# Mutational analysis of a minibinder against ribosomal protein uL18c

The binder covered a surface of β-strands and flanking loops on uL18c, a protein of the large ribosomal subunit from Ochrophyta.

Target sequence: MMGKREKKRIKGDGRKPRLAVFRSNKHIYAQVIDDSDSTTITSCSTLEIEVKAKCEKTSNKVASKIVGEIIGTRLLEQDIKEIVFDRGQKSYHGRIKELAEGARLVGLNF

Starting binder, a helical 71-residue design: MEELRRKFAELSKKHPQAQEFIKALSDSEFLDFVRFQLRQIYKALAKPAKKSKEQIEFEEGHIKLAKELLQ

The predicted pose of the binder on its target:
Amino acid sequence: MMGKREKKRIKGDGRKPRLAVFRSNKHIYAQVIDDSDSTTITSCSTLEIEVKAKCEKTSNKVASKIVGEIIGTRLLEQDIKEIVFDRGQKSYHGRIKELAEGARLVGLNF
Amino acid sequence: MEELRRKFAELSKKHPQAQEFIKALSDSEFLDFVRFQLRQIYKALAKPAKKSKEQIEFEEGHIKLAKELLQ
Repeated sequence: MMGKREKKRIKGDGRKPRLAVFRSNKHIYAQVIDDSDSTTITSCSTLEIEVKAKCEKTSNKVASKIVGEIIGTRLLEQDIKEIVFDRGQKSYHGRIKELAEGARLVGLNF
Repeated sequence: MEELRRKFAELSKKHPQAQEFIKALSDSEFLDFVRFQLRQIYKALAKPAKKSKEQIEFEEGHIKLAKELLQ
């Protein structure tokens, strides 16, 4: 029990967090979760001002890619380079695929 | 539904992207989003983990709100 805080940082606690995606009819939401301590590391959606500033197109696929780029950049700023992509029951297609490709474009490995 | 949606948004104050996203959802999509968040919480609860006070408050508040909403 004592000293737990100091020695647990070496193994798996935040190195490969889980990127979970929720998709609605008009929007996409991504959340990155460190399953070792149950925290949300970061999140992003198509409603965020940063996404809206970069996406003036009519396609939700374009906005989904930008969400992936932003969330990937935020993870890299925290020195997180590897993730587990959690698409849930969704197929790897459309807006889900575009989000994942955006995250890979900025340098995430999964 | 609107009161519970507002309470859910207040629990997400530290996550402004979630607050805005909740506002854009239809009622059925909001229920699905609540279930989505519960799945993340329950995956985390399946493992012993150190959690900040803020994380515990979020999880407990979300579970309580979800019980009211989904029952």

The target's strands presented Ala20, Val21, Phe22 and Tyr29, along with polar residues such as Ser43 and Ser45. Its loops contributed Asn25, Asp37, Leu47 and Glu48. All structures and outcomes were computed, and none was confirmed by experiment. Each mutant was made from, and compared with, the best design so far, termed the baseline.

## 1. F36G/E59F

According to the prediction, F36G/E59F made the binder far worse at holding the target. Binder Phe36, in helix 3, had rested against target Ala20, Val21, Phe22 and Tyr29, whereas Glu59, in helix 4, only grazed target Ser38. The mutant could not be placed reliably. Stripping the ring from this nonpolar patch was the likelier cause, although neither mutation was tested alone.

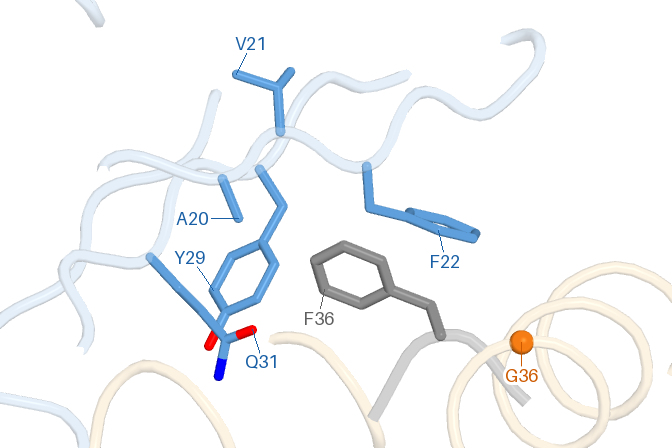
F36G beside target Ala20, Val21, Phe22 and Tyr29, with the old side chain gray, the new orange and target residues blue. These views use one predicted model apiece and draw its polar contacts as dashes; some don't hold up in repeat predictions, and the text doesn't count them.

## 2. F33R/A44V

Per the model, F33R/A44V probably left recognition of the target intact, and the baseline was kept. In helix 3, binder Arg33 lay against target Phe22 and Tyr29 as phenylalanine had, plausibly because arginine also pairs well with aromatic rings. Binder Val44, in a loop, kept alanine's contact with target Ser38 and added Asp35.

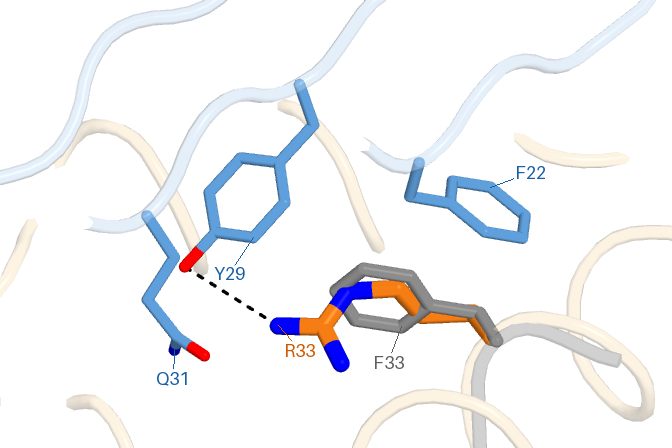
F33R with target Phe22, Tyr29 and Gln31.

## 3. F21Q/Q55Y

F21Q/Q55Y was predicted to leave the binder attached far less tightly. In helix 2, binder Phe21 had contacted target Phe22, His27, Ile28, Tyr29 and Leu47. In helix 4, Gln55 had hydrogen-bonded to the backbone of target Ser38. No dependable complex emerged, so either a polar amide in a largely nonpolar site or loss of that bond could have been responsible.

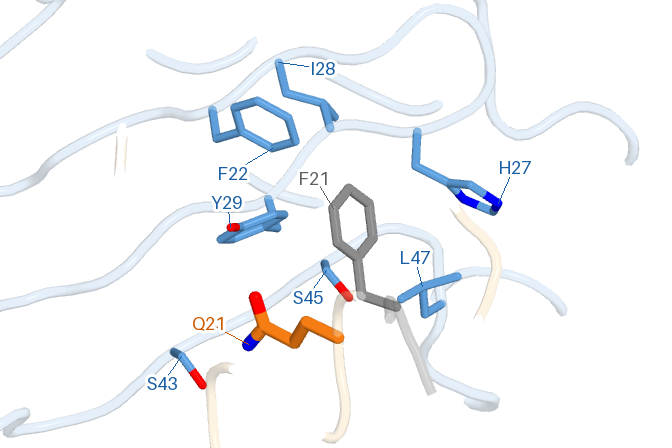
F21Q with target Phe22, His27, Tyr29 and Leu47.

## 4. E29A/E59P

The expected effect of E29A/E59P was much weaker binding. Binder Glu29, in helix 3, had touched target Ser24 and hydrogen-bonded to the side chain and backbone of target Asn25. Alanine's methyl group cannot form such bonds, and proline may have distorted helix 4. The mutant's placement was too uncertain to separate these explanations.

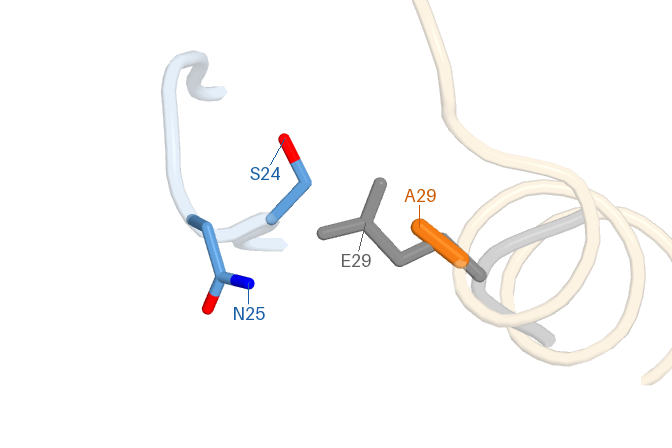
E29A laid onto the earlier pose, with target Ser24 and Asn25.

## 5. F36W/A44S

According to the prediction, F36W/A44S made the binder better at holding the target, and this mutant became the baseline. Binder Trp36 retained phenylalanine's contacts, reached target Gln31 and hydrogen-bonded to the backbone of target Val21, as its indole NH permits. Binder Ser44 added hydrogen bonds to target Asp35 and Ser38, while neighboring Ala46 settled against target Asp37. Both mutations added polar contacts without sacrificing packing, so either may have helped.

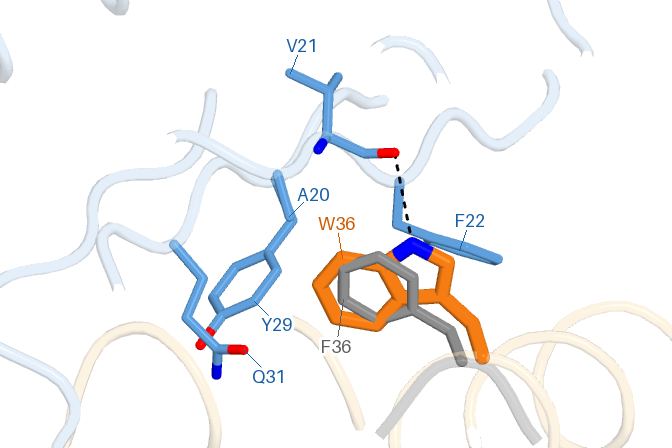
F36W with target Ala20, Val21, Phe22, Tyr29 and Gln31.

## 6. A18N/F21A

Per the model, A18N/F21A probably impaired recognition. In helix 2, binder Asn18 hydrogen-bonded to target Tyr29, where alanine had simply packed. Binder Ala21, however, gave up phenylalanine's broad contacts and merely brushed target Leu47. Elsewhere, binder Gln37 lost its hydrogen bond to target Gln31. The new bond apparently did not repay these losses.

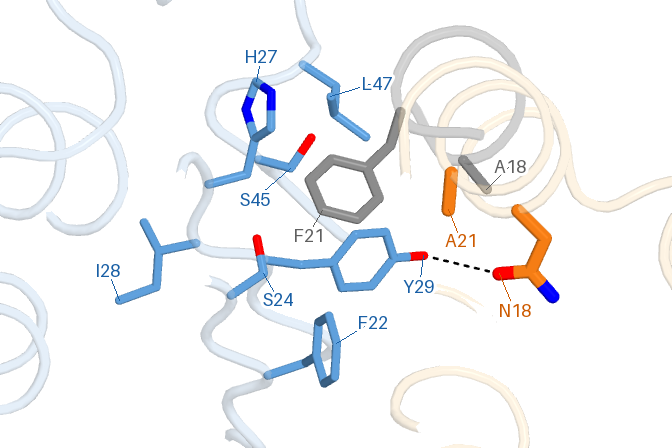
A18N/F21A with target Phe22, His27, Tyr29 and Leu47.

## 7. F33L/W36H

F33L/W36H was modelled as binding far less tightly, with no credible bound arrangement. Binder Phe33 and Trp36 had both covered target Phe22 and Tyr29. Histidine is smaller and more polar than tryptophan, and leucine lacks a flat face, so the pair may have left these target rings poorly covered.

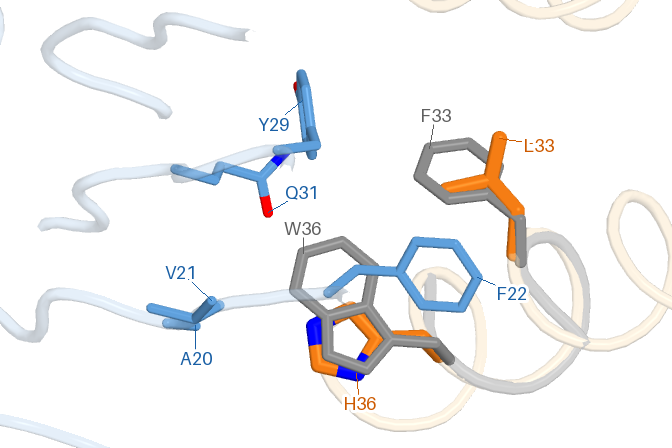
F33L/W36H laid onto the earlier pose, with target Val21, Phe22 and Tyr29.

## 8. Q17N/F21I

The predicted effect of Q17N/F21I was stronger binding, and both mutations were carried forward. Binder Gln17, in helix 2, had engaged only target Glu48. The shorter Asn17 kept that hydrogen bond, bonded to the side chains and backbones of target Ser43 and Ser45, and contacted target Tyr29 and Cys44.

Binder Ile21 lost target Phe22 and Ile28 but still met His27, Tyr29 and Leu47. An aromatic ring was therefore dispensable here in this combination, and the new polar network plausibly supplied the gain.

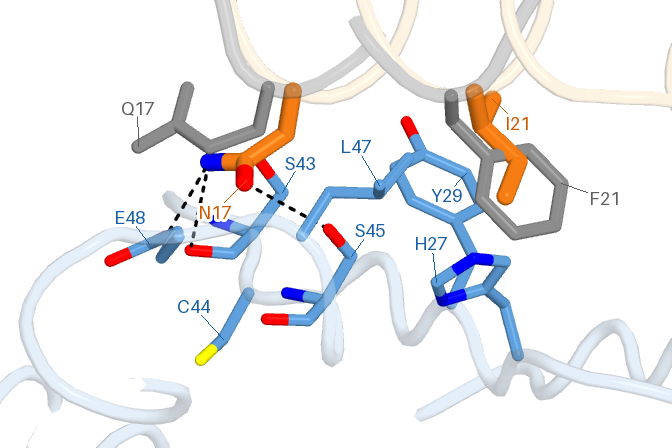
Q17N/F21I with target Tyr29, Ser43, Ser45, Leu47 and Glu48.

## 9. E29D/F33V

According to the prediction, E29D/F33V made the binder much worse at holding the target, and its position could not be resolved. Binder Asp29 preserved the charge but may have been too short to reach target Asn25 as glutamate had. Binder Val33 offered target Phe22 and Tyr29 less surface than phenylalanine or arginine, and valine also suits helices poorly.

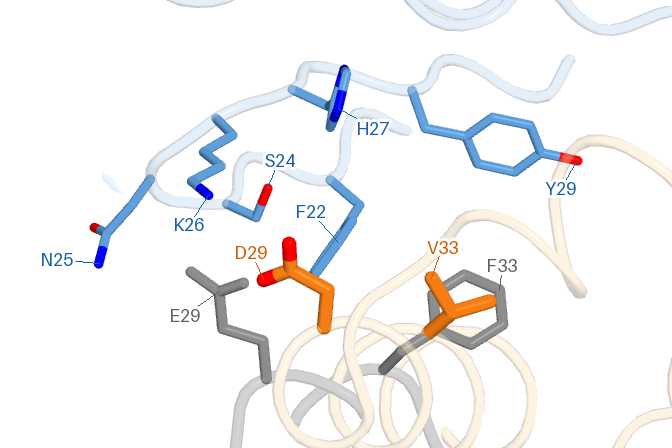
E29D/F33V with target Phe22, Ser24, Asn25 and Tyr29.

## 10. H15E/Q55R

Per the model, H15E/Q55R probably enhanced recognition, and the mutant became the baseline. Binder Glu15, in a loop, rested on target Thr40 as histidine had. Binder Arg55 preserved glutamine's packing and hydrogen bond to the backbone of target Ser38. These unchanged contacts did not explain the gain, although attraction between the arginine and nearby target Asp37 was conceivable.

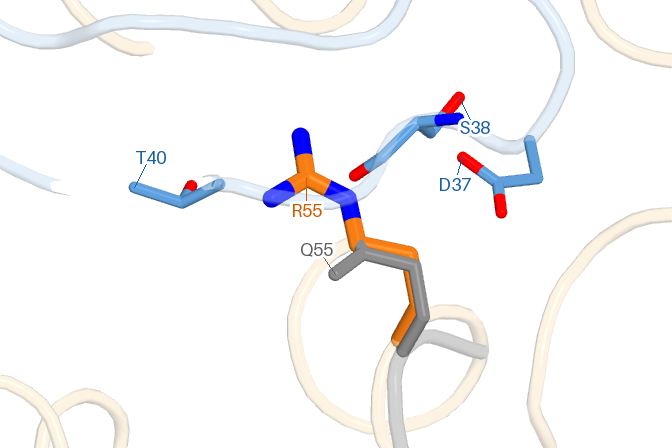
Q55R with target Asp37, Ser38 and Thr40.

## 11. E15M/S44T

E15M/S44T was computed to leave the binder less tightly bound. Binder Met15 only skimmed target Thr40 and Gln31. Binder Thr44 kept serine's hydrogen bond to target Ser38 and added one to the backbone of target Asp35. Meanwhile, binder Asn17 lost its packing against target Ser43 and its bond to the Ser45 backbone, which may have outweighed that addition.

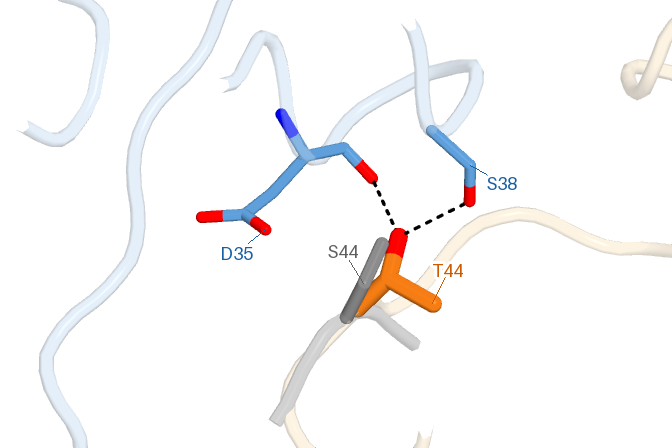
S44T with target Asp35 and Ser38.

## 12. A18V/L25F

The expected effect of A18V/L25F was far weaker binding. Binder Ala18 had lain at the edge of target Tyr29, and binder Leu25, in a loop, against target Phe22. Both replacements added bulk and may have crowded these rings, but no trustworthy complex was available to confirm this.

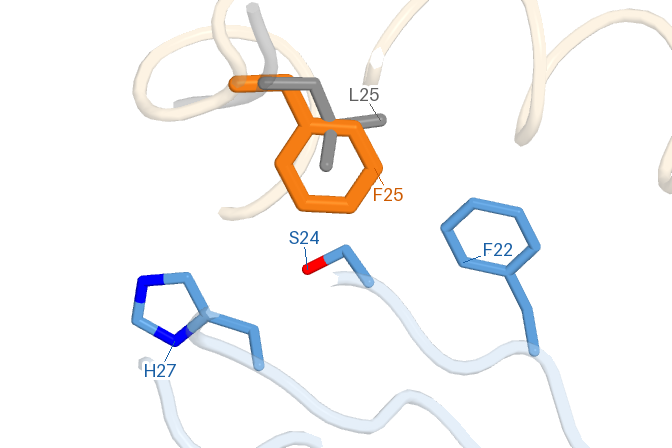
L25F laid onto the earlier pose, with target Phe22, Ser24 and His27.

## 13. N17Q/R55A

According to the prediction, N17Q/R55A greatly weakened the binder's hold. Binder Gln17 still hydrogen-bonded to the side chain of target Ser45, but no longer to its backbone or to target Ser43 and Glu48. This suggested that the longer side chain misplaced the amide. Binder Ala55 also lost arginine's bond to target Ser38, so the decline could not be assigned to either mutation alone.

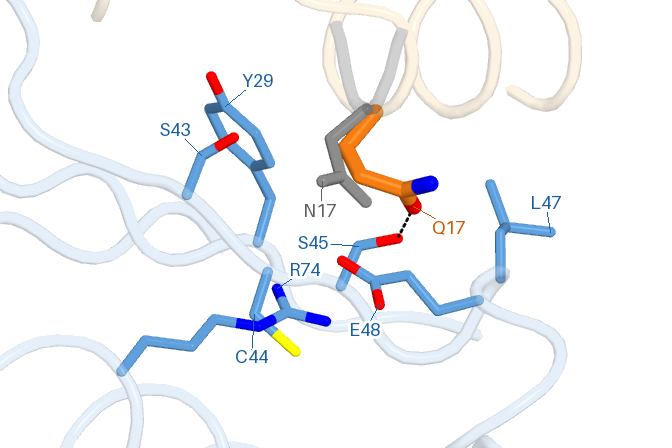
N17Q with target Tyr29, Ser43, Ser45 and Glu48.

## 14. E15H/A46G

Per the model, E15H/A46G probably impaired recognition severely. Binder His15 scarcely reached target Thr40, and binder Gly46 lost alanine's contact with target Asp37, perhaps also loosening its loop. Binder Asn17 again suffered indirectly, losing its hydrogen bonds to target Ser45.

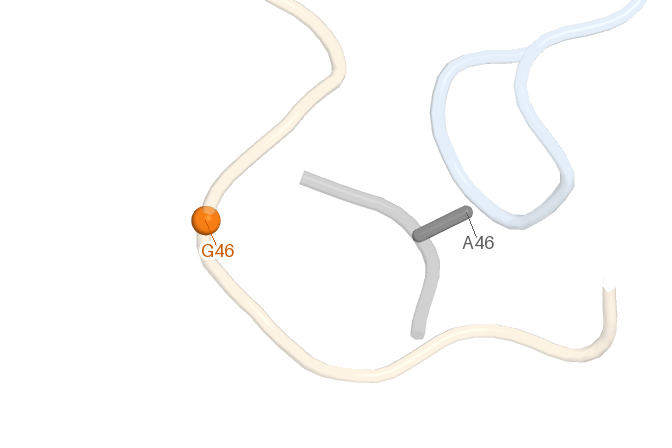
A46G, with the old binder laid onto the new pose and no target residue near enough to draw.

## 15. L25Y/D32E

L25Y/D32E was predicted to bind much less tightly. Binder Tyr25 kept leucine's contact with target Phe22 and added His27, while binder Glu32, in helix 3, met target Phe22 as aspartate had. However, binder Ile21 lost target His27, and binder Glu29 lost its bond to the side chain of target Asn25 while gaining one to the backbone of target Lys26. The larger residues may have displaced their neighbors.

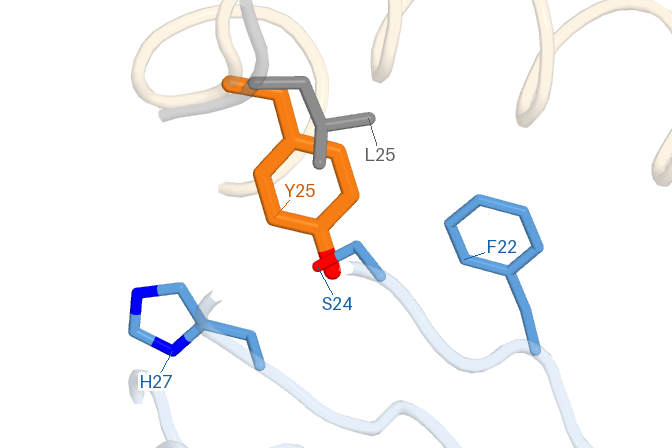
L25Y with target Phe22, Ser24 and His27.

## 16. L25E/K43L

The modelled effect of L25E/K43L was weaker binding. Binder Glu25 traded packing against target Phe22 for a hydrogen bond to target Ser24. In helix 3, binder Leu43 lost lysine's salt bridge to target Asp86. Binder Arg39 took over that bridge, along with the unfavorable proximity to target Arg18, but apparently did not compensate for both mutations.

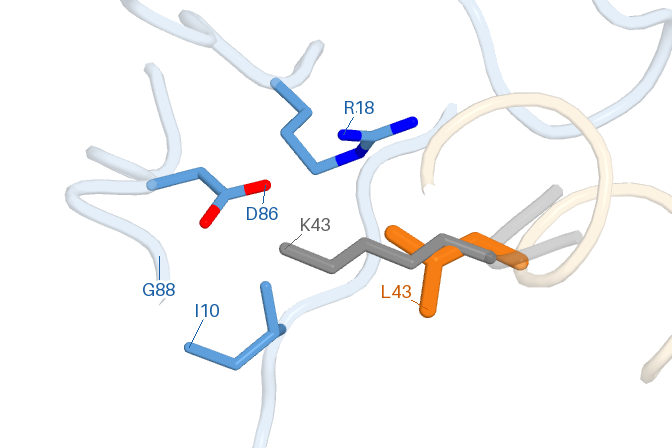
K43L with target Ile10, Arg18, Asp86 and Gly88.

## The final design and the target's preferences

The best design was mutant 10, which carried H15E/Q17N/F21I/F36W/A44S/Q55R. It was predicted to bind far better than the starting design, through a confidently modelled interface.

Final sequence: MEELRRKFAELSKKEPNAQEIIKALSDSEFLDFVRWQLRQIYKSLAKPAKKSKERIEFEEGHIKLAKELLQ

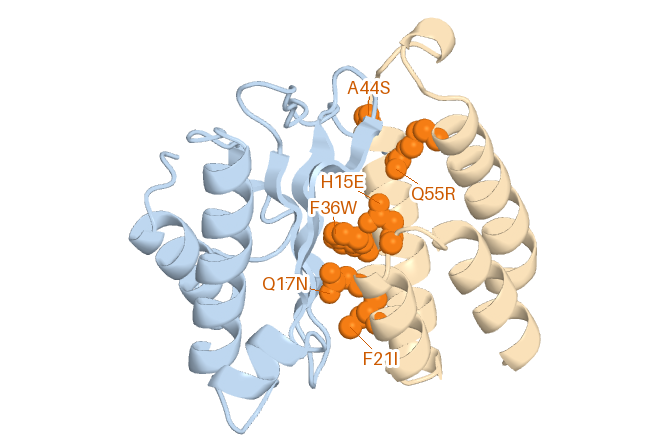
The final complex, with the target pale blue, the binder pale orange and side chains that differ from the start as orange spheres.

Because mutations came in pairs, preferences at single positions remained inferences. The predictions favored close coverage of target Phe22, Tyr29 and Leu47. On the binder, this meant a large aromatic residue at 36, preferably tryptophan, phenylalanine or possibly arginine at 33, a substantial hydrophobic residue such as isoleucine at 21, and leucine at 25.

Around this core, they favored polar side chains of suitable reach: binder Asn17 for target Ser43, Ser45 and Glu48, binder Glu29 for target Asn25, and binder Lys43 for target Asp86. Binder Ser44, Ala46 and Arg55 suited target Asp37 and Ser38, as binder Glu15 suited target Thr40.

The predictions disfavored mutants that placed small or polar residues at binder positions 21 or 36, shortened Glu29, lengthened Asn17, enlarged Ala18, made position 25 aromatic or charged, or reduced Ala46 to glycine.